Biochemist: How does a small protein grip a surface crowded with carboxylates and dotted with aromatic rings? The target is a DUF1292 domain-containing protein from Paenibacillus: MSPQRGTKLKEKYGKFIELTSGDGSETAYRIMSEFQLGEHYYAALQSEAMREEGEVEMLRLVVGGEELQLENIESDEEWETAAEAYDTLCFDEHDS

The starting minibinder has 79 residues: SLRIEMRFYKNGIEIARIKIKERGDLYAVRVFRQYYRYVFDENGRLVYIPLRKTYRLEVANSEEEALEIAEEVAKKILQ

Modelled complex:
Amino acid sequence: MSPQRGTKLKEKYGKFIELTSGDGSETAYRIMSEFQLGEHYYAALQSEAMREEGEVEMLRLVVGGEELQLENIESDEEWETAAEAYDTLCFDEHDS
Amino acid sequence: SLRIEMRFYKNGIEIARIKIKERGDLYAVRVFRQYYRYVFDENGRLVYIPLRKTYRLEVANSEEEALEIAEEVAKKILQ
Repeated sequence: MSPQRGTKLKEKYGKFIELTSGDGSETAYRIMSEFQLGEHYYAALQSEAMREEGEVEMLRLVVGGEELQLENIESDEEWETAAEAYDTLCFDEHDS
Repeated sequence: SLRIEMRFYKNGIEIARIKIKERGDLYAVRVFRQYYRYVFDENGRLVYIPLRKTYRLEVANSEEEALEIAEEVAKKILQ
């Protein structure tokens, strides 16, 4: 199954999205990637703190009415599958 | 083809995996981390709450370079 690039987050928020932590603080995350894979839509997000190590946070996106909601990926298998899709898109960009 | 998987645990809970996989002429060093915070519930028992799942890709040009990257990442995970 091949990932399909999307723009759902970028069209609504631009390059960055603000996420609220459990303590109420907000952190800006750069939208590094977003894509459809089968029935699910995923996002890879990166805060400034994560940039030095090159890490991204992997999340699932669901549409609730007119709002977009981010969810944790609880399944290890789903997490690794989403990461593989993310890799594929990254290699395609570098192969150009 | 090279396939290596390393798993890392803290307090019996898996906190990271490092996987190396050949991909064409390159080697993908794939790093998966699960971060937790620890809280006490209403009965005073320690509970592990997942914070976030992260992913990092490093690309190596040889098996030796991939293993060196994995070792370096492993040191950071274990510190």

Structural biologist: Every structure and outcome here comes from computation rather than measurement. Each variant builds on the best design so far.

Biochemist: Take the binder's lysine 19 to glutamate and arginine 52 to lysine. Lys19 pairs with target Glu80, and Arg52 rests against target Glu57.

Structural biologist: Predicted affinity is higher, and both replacements stay. Lys52 still meets Glu57, while position 19 loses its salt bridge. New packing of binder Leu26 and Ala28 against target Phe91 may compensate.

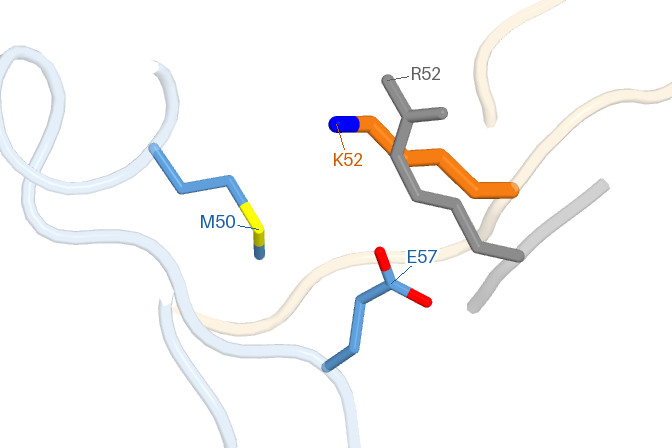
Arginine 52 to lysine beside target Met50 and Glu57, with the old side chain gray, the new orange and the target's residues blue. Here and below, any dashes link polar atoms that lie close in one sampled model; the text goes by what most predictions agree on, which may be fewer bonds.

Biochemist: What about alanine 28 to leucine and threonine 54 to isoleucine? Ala28 touches target Phe91; Thr54 hydrogen-bonds to target Glu55.

Structural biologist: A predicted loss. Leu28 keeps its contact and Ile54 packs more widely, but Glu55 loses hydrogen bonds from binder positions 54 and 35, a plausible cost.

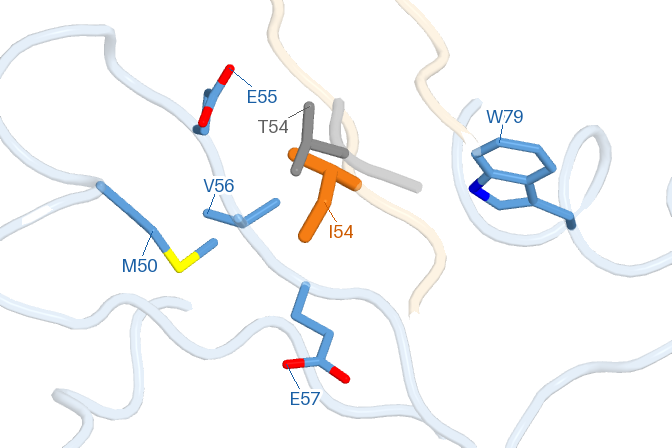
Threonine 54 to isoleucine near target Met50 and Glu55.

Biochemist: And glutamine 34 to tyrosine with valine 59 to isoleucine? Gln34 has no steady partner; Val59 meets target Phe91.

Structural biologist: That variant is superior by the score, so both carry forward. Tyr34 finds no steady contact, while Ile59 also reaches target His94. The longer side chain may help, though neither replacement is tested alone.

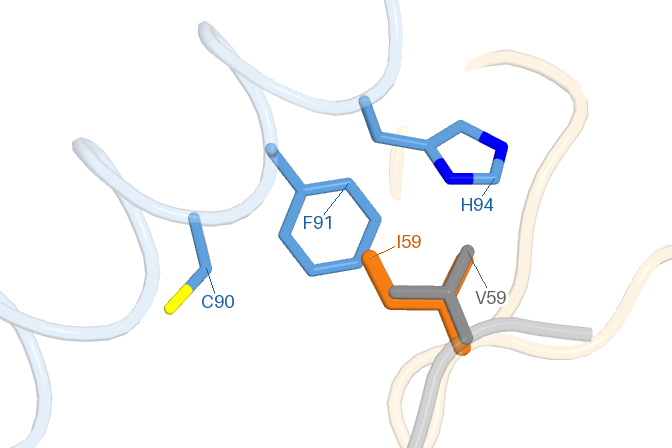
Valine 59 to isoleucine near target Phe91 and His94.

Biochemist: Consider lysine 52 to isoleucine and leucine 57 to serine. Lys52 now grazes target Glu57; Leu57 lies against Asp87, Cys90 and Phe91 on a target helix.

Structural biologist: Predicted affinity is much lower. Ile52 makes only glancing contact. Ser57 hydrogen-bonds to Asp87, probably a poor exchange for leucine's nonpolar packing.

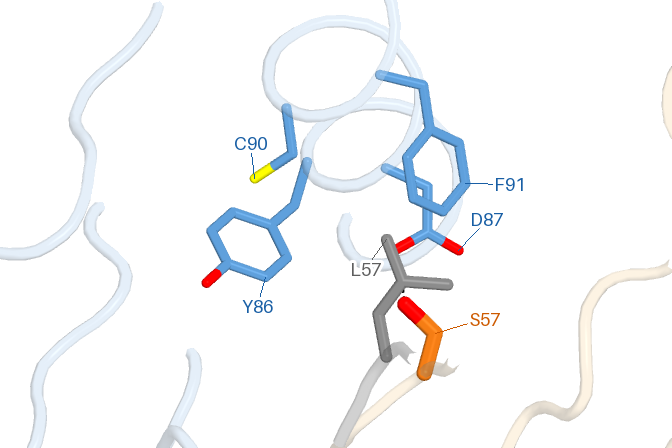
Leucine 57 to serine near target Asp87, Cys90 and Phe91.

Biochemist: How about arginine 23 to asparagine and arginine 56 to tyrosine? Arg23 lies along that helix, hydrogen-bonding to target Thr88; Arg56 holds target Glu53 by side chain and backbone.

Structural biologist: A large predicted loss. Both newcomers keep some packing, but those polar bonds vanish. Removing two positive charges probably also hurts against so acidic a surface.

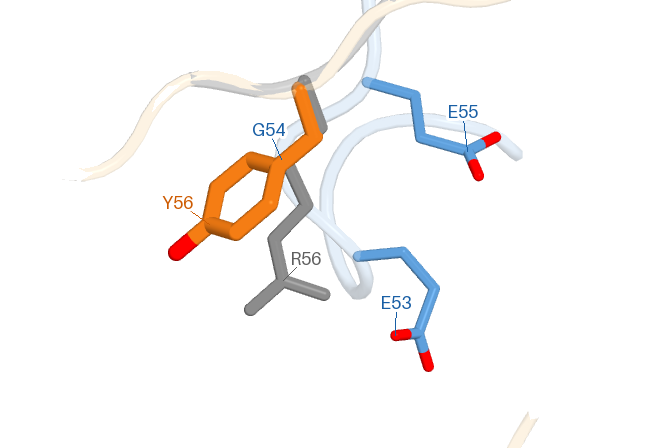
Arginine 56 to tyrosine near target Glu53, Gly54 and Glu55.

Biochemist: Arginine 33 to lysine with tyrosine 35 to asparagine? Arg33 brushes target Glu55, and Tyr35 hydrogen-bonds to it.

Structural biologist: The pair is predicted to be tolerated, but isn't kept. Asn35 lets go while Lys33 forms a salt bridge with Glu55, perhaps an even trade.

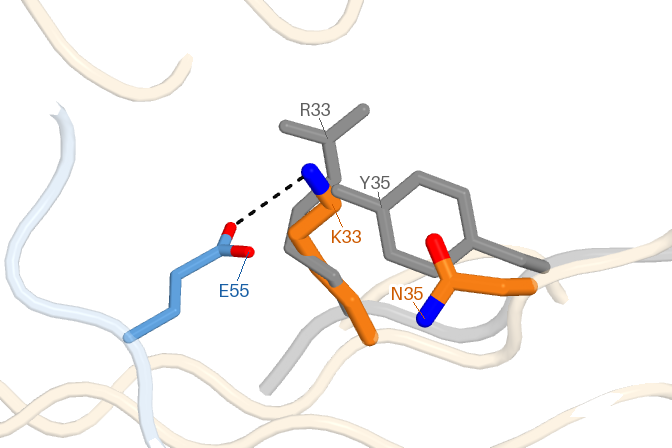
Arginine 33 to lysine and tyrosine 35 to asparagine near target Glu55.

Biochemist: What of arginine 23 to tyrosine, at the Thr88 contact, and lysine 53 to isoleucine? Lys53 pairs with target Asp76 and leans on target Trp79.

Structural biologist: Predicted affinity is about level, and neither is adopted. Tyr23 preserves the Thr88 hydrogen bond and Ile53 the Trp79 packing, which may cushion the lost salt bridge.

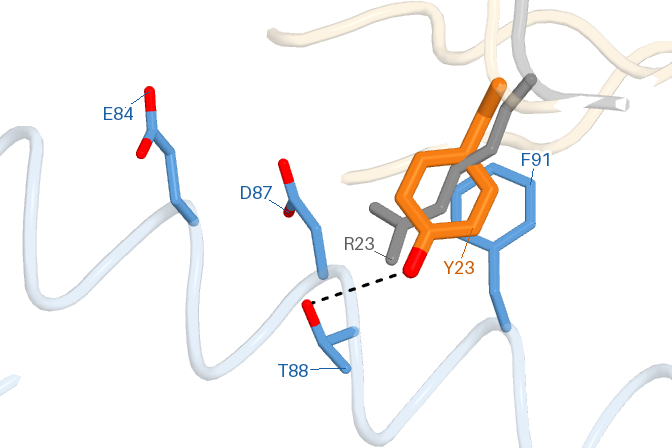
Arginine 23 to tyrosine near target Thr88 and Phe91.

Biochemist: Now arginine 23 to proline and tyrosine 35 to arginine, the hydrogen-bond partners of target Thr88 and Glu55, respectively.

Structural biologist: This is predicted to be severely damaging. Arg35 gains a salt bridge with Glu55, but Pro23 retains only target Phe91. Lacking a backbone NH, proline may also disturb its strand.

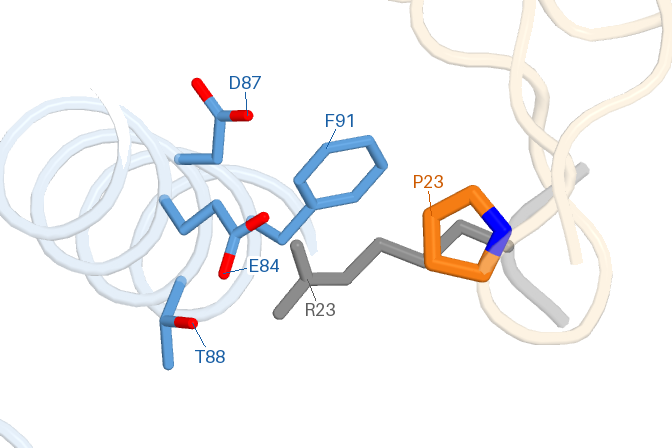
Arginine 23 to proline near target Thr88 and Phe91.

Biochemist: And leucine 57 to histidine alone, against target Asp87, Cys90 and Phe91?

Structural biologist: Far inferior by the score. His57 hydrogen-bonds to Asp87 but loses Phe91, as does binder Leu26. As with serine, a polar bond seems unable to replace hydrophobic contact here.

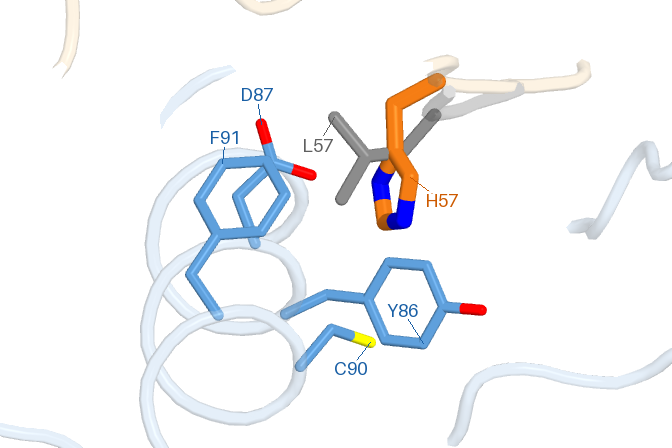
Leucine 57 to histidine near target Asp87, Cys90 and Phe91.

Biochemist: Suppose arginine 23 to proline, at the Thr88 contact, accompanies isoleucine 59 to tyrosine. Ile59 spans target Phe91 and His94.

Structural biologist: The predicted loss is large. The binder shifts, Tyr59 misses His94, and binder Ala28 and Leu57 leave Phe91, which Pro23 only skims. Either proline or the bulky ring could be responsible.

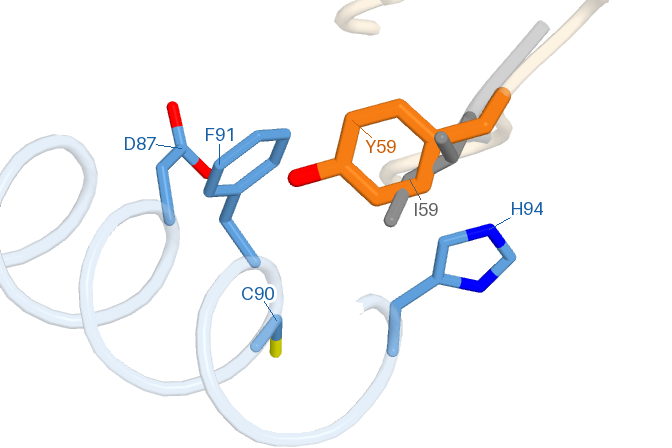
Isoleucine 59 to tyrosine near target Phe91 and His94.

Biochemist: What about leucine 26 to isoleucine, another neighbor of target Phe91?

Structural biologist: Predicted affinity is lower. Ile26 still meets the ring, and binder Arg23 loses packing against target Thr88. Side-chain shape may matter, but the contacts explain little.

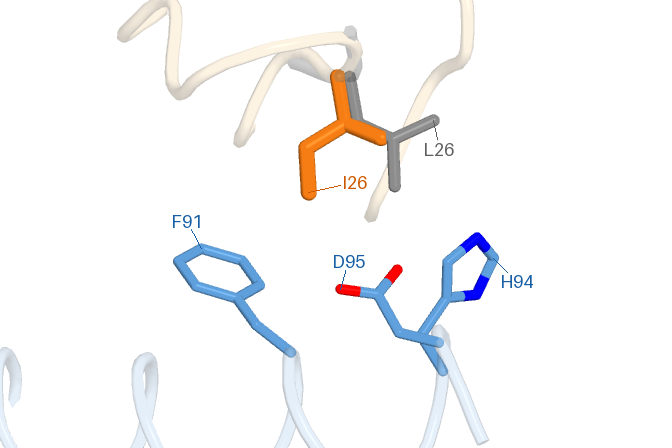
Leucine 26 to isoleucine near target Phe91 and His94.

Biochemist: Arginine 33 to methionine with tyrosine 55 to glutamate? Arg33 grazes target Glu55. Tyr55 nestles among target Trp79, Ala83, Tyr86 and Asp87, hydrogen-bonding to the last.

Structural biologist: Inferior by the score. Met33 stays peripheral. The new glutamate keeps the backbone hydrogen bond to target Val56, but loses the ring's packing and probably repels Asp87.

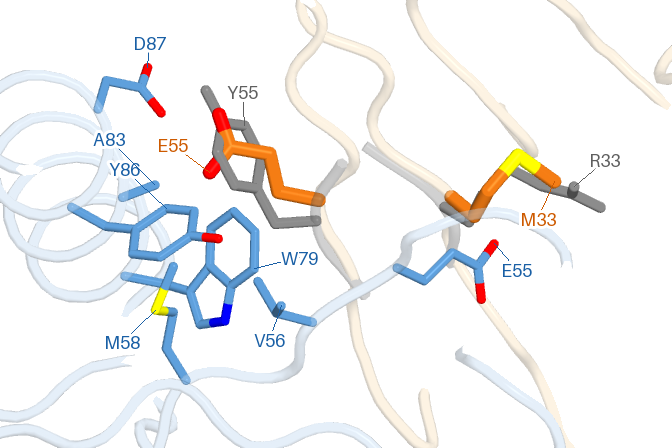
Tyrosine 55 to glutamate and arginine 33 to methionine, with target Glu55, Val56 and Asp87.

Biochemist: And arginine 56 to lysine, at the salt bridge with target Glu53?

Structural biologist: Predicted affinity hardly moves, so arginine stays. Lys56 loses the bridge but keeps the bond to Glu53's backbone, suggesting the bridge is dispensable.

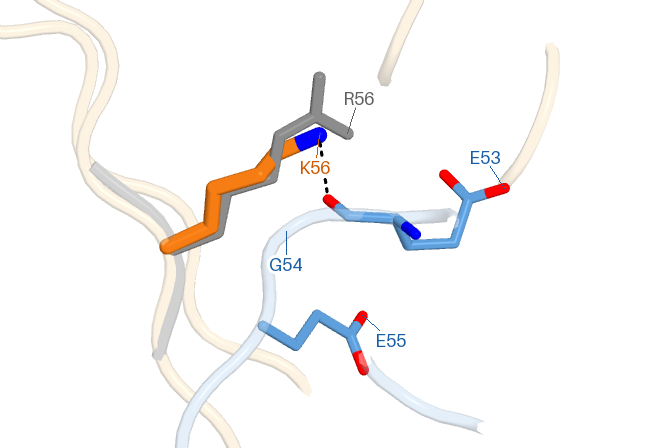
Arginine 56 to lysine near target Glu53 and Gly54.

Biochemist: How about glutamate 14 to leucine? Glu14 has no steady target contact.

Structural biologist: It is predicted to be advantageous and joins the best design so far. Leu14 has no partner either, and contacts elsewhere come and go without clearly explaining it. Shedding negative charge may suit the acidic target.

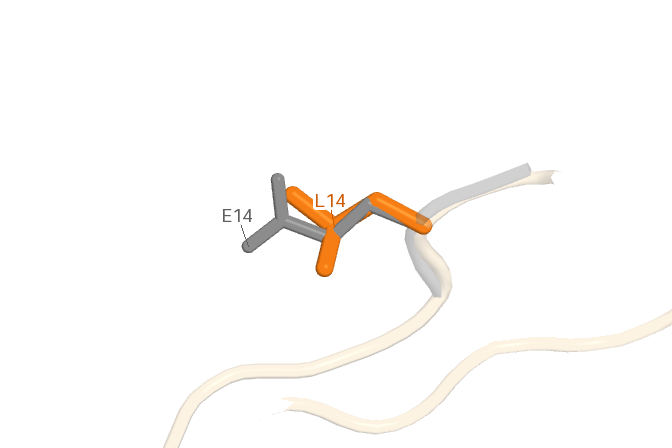
Glutamate 14 to leucine, with no target residue close enough to draw.

Biochemist: Take tyrosine 35 to histidine and threonine 54 to histidine. Thr54 rests on target Glu55, which Tyr35 now scarcely reaches.

Structural biologist: The result is a predicted loss. His35 has no steady contact, yet His54 hydrogen-bonds to Glu55 and reaches target Met50. The contacts give no clear reason.

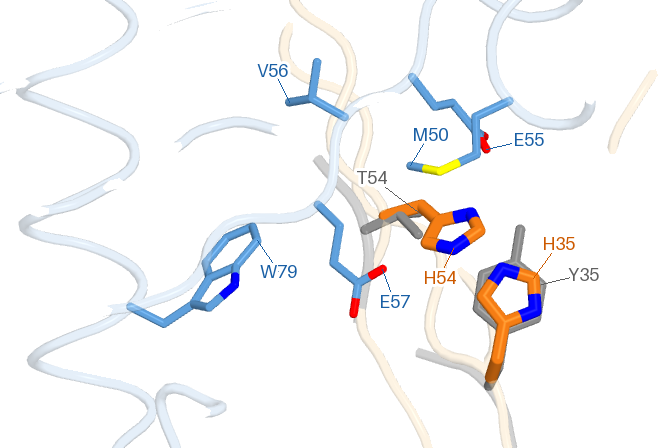
Threonine 54 and tyrosine 35, each to histidine, near target Met50 and Glu55.

Biochemist: Arginine 30 to isoleucine with lysine 53 to arginine? Arg30 bridges target Glu84 and Asp87; Lys53 contacts target Ile73, Asp76 and Trp79.

Structural biologist: Predicted affinity is far lower. The binder can't be placed reliably, so its new contacts are unknown. Losing Arg30's salt bridges is a plausible cause, though Arg53 may contribute.

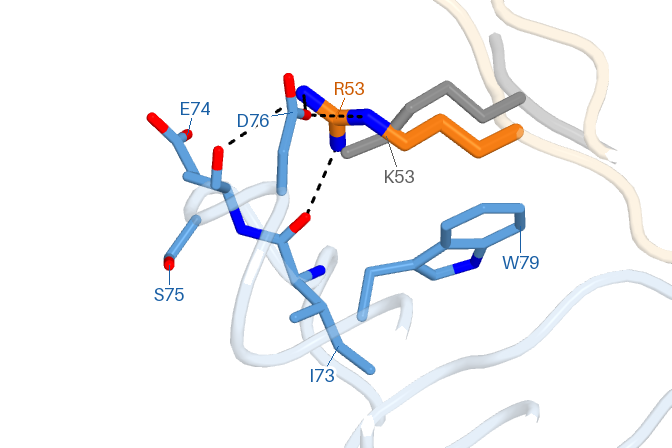
Lysine 53 to arginine, with target Ile73, Asp76 and Trp79.

Biochemist: What of tyrosine 27 to phenylalanine? Tyr27 just brushes target Phe91.

Structural biologist: It is predicted to be tolerated, though it isn't retained. Phe27 is equally marginal, so the hydroxyl probably contributes little.

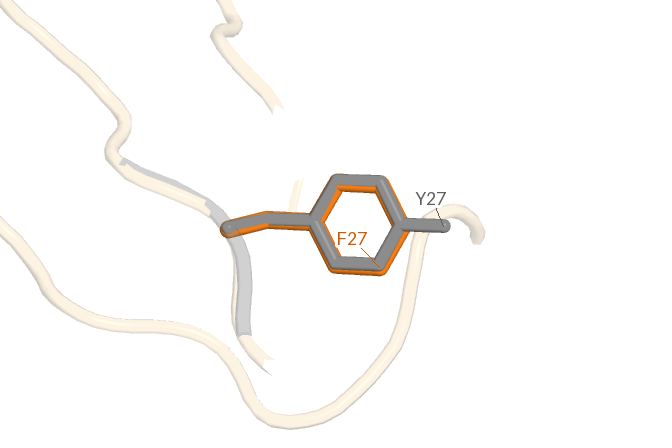
Tyrosine 27 to phenylalanine, with no target residue close enough to draw.

Biochemist: And arginine 23 to leucine with arginine 56 to lysine? Arg23 now engages target Glu84, Thr88 and Phe91; Arg56 holds target Glu53.

Structural biologist: A steep predicted loss. Leu23 keeps only Phe91, while Lys56 still bonds to Glu53's backbone. Since Lys56 alone is about neutral in an earlier background, the missing polar contacts at 23 are the likelier cause.

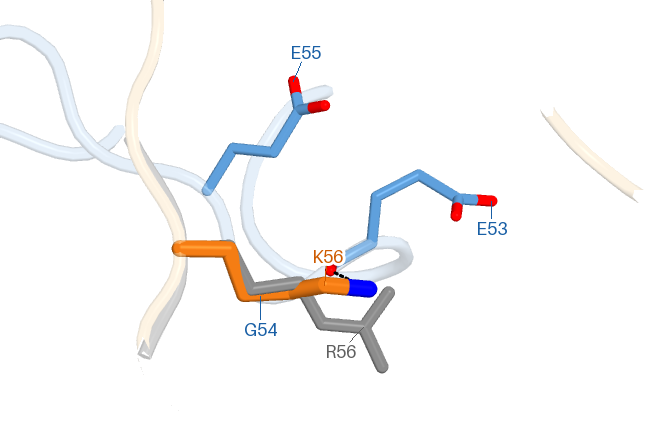
Arginine 56 to lysine near target Glu53, Gly54 and Glu55.

Biochemist: Which design comes out best overall?

Structural biologist: The one combining glutamate 14 to leucine, lysine 19 to glutamate, glutamine 34 to tyrosine, arginine 52 to lysine and valine 59 to isoleucine. Its interface is confidently modelled, and its predicted affinity is far higher than at the start: SLRIEMRFYKNGILIARIEIKERGDLYAVRVFRYYYRYVFDENGRLVYIPLKKTYRLEIANSEEEALEIAEEVAKKILQ

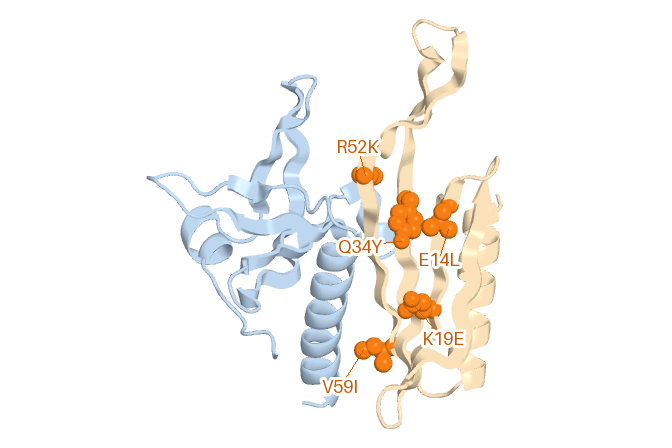
The final complex, target pale blue and binder pale orange, with side chains that differ from the start as orange spheres.

Biochemist: So what does this target want from a binder?

Structural biologist: The predictions favor a nonpolar cluster of binder Leu26, Ala28, Leu57 and Ile59 around target Phe91, with binder Tyr55 pairing its backbone with the target's strand and laying its ring against the helix. Around these, they favor basic residues, such as binder Arg30, facing the carboxylates, though the salt bridges from positions 53 and 56 appear expendable. Binder position 23 seems to need a side chain that can hydrogen-bond to target Thr88, as arginine and tyrosine do. They disfavor polar residues at binder position 57 and isoleucine at 26 and, judging from paired replacements, proline at 23, bulkier residues at 54 and an acid at 55.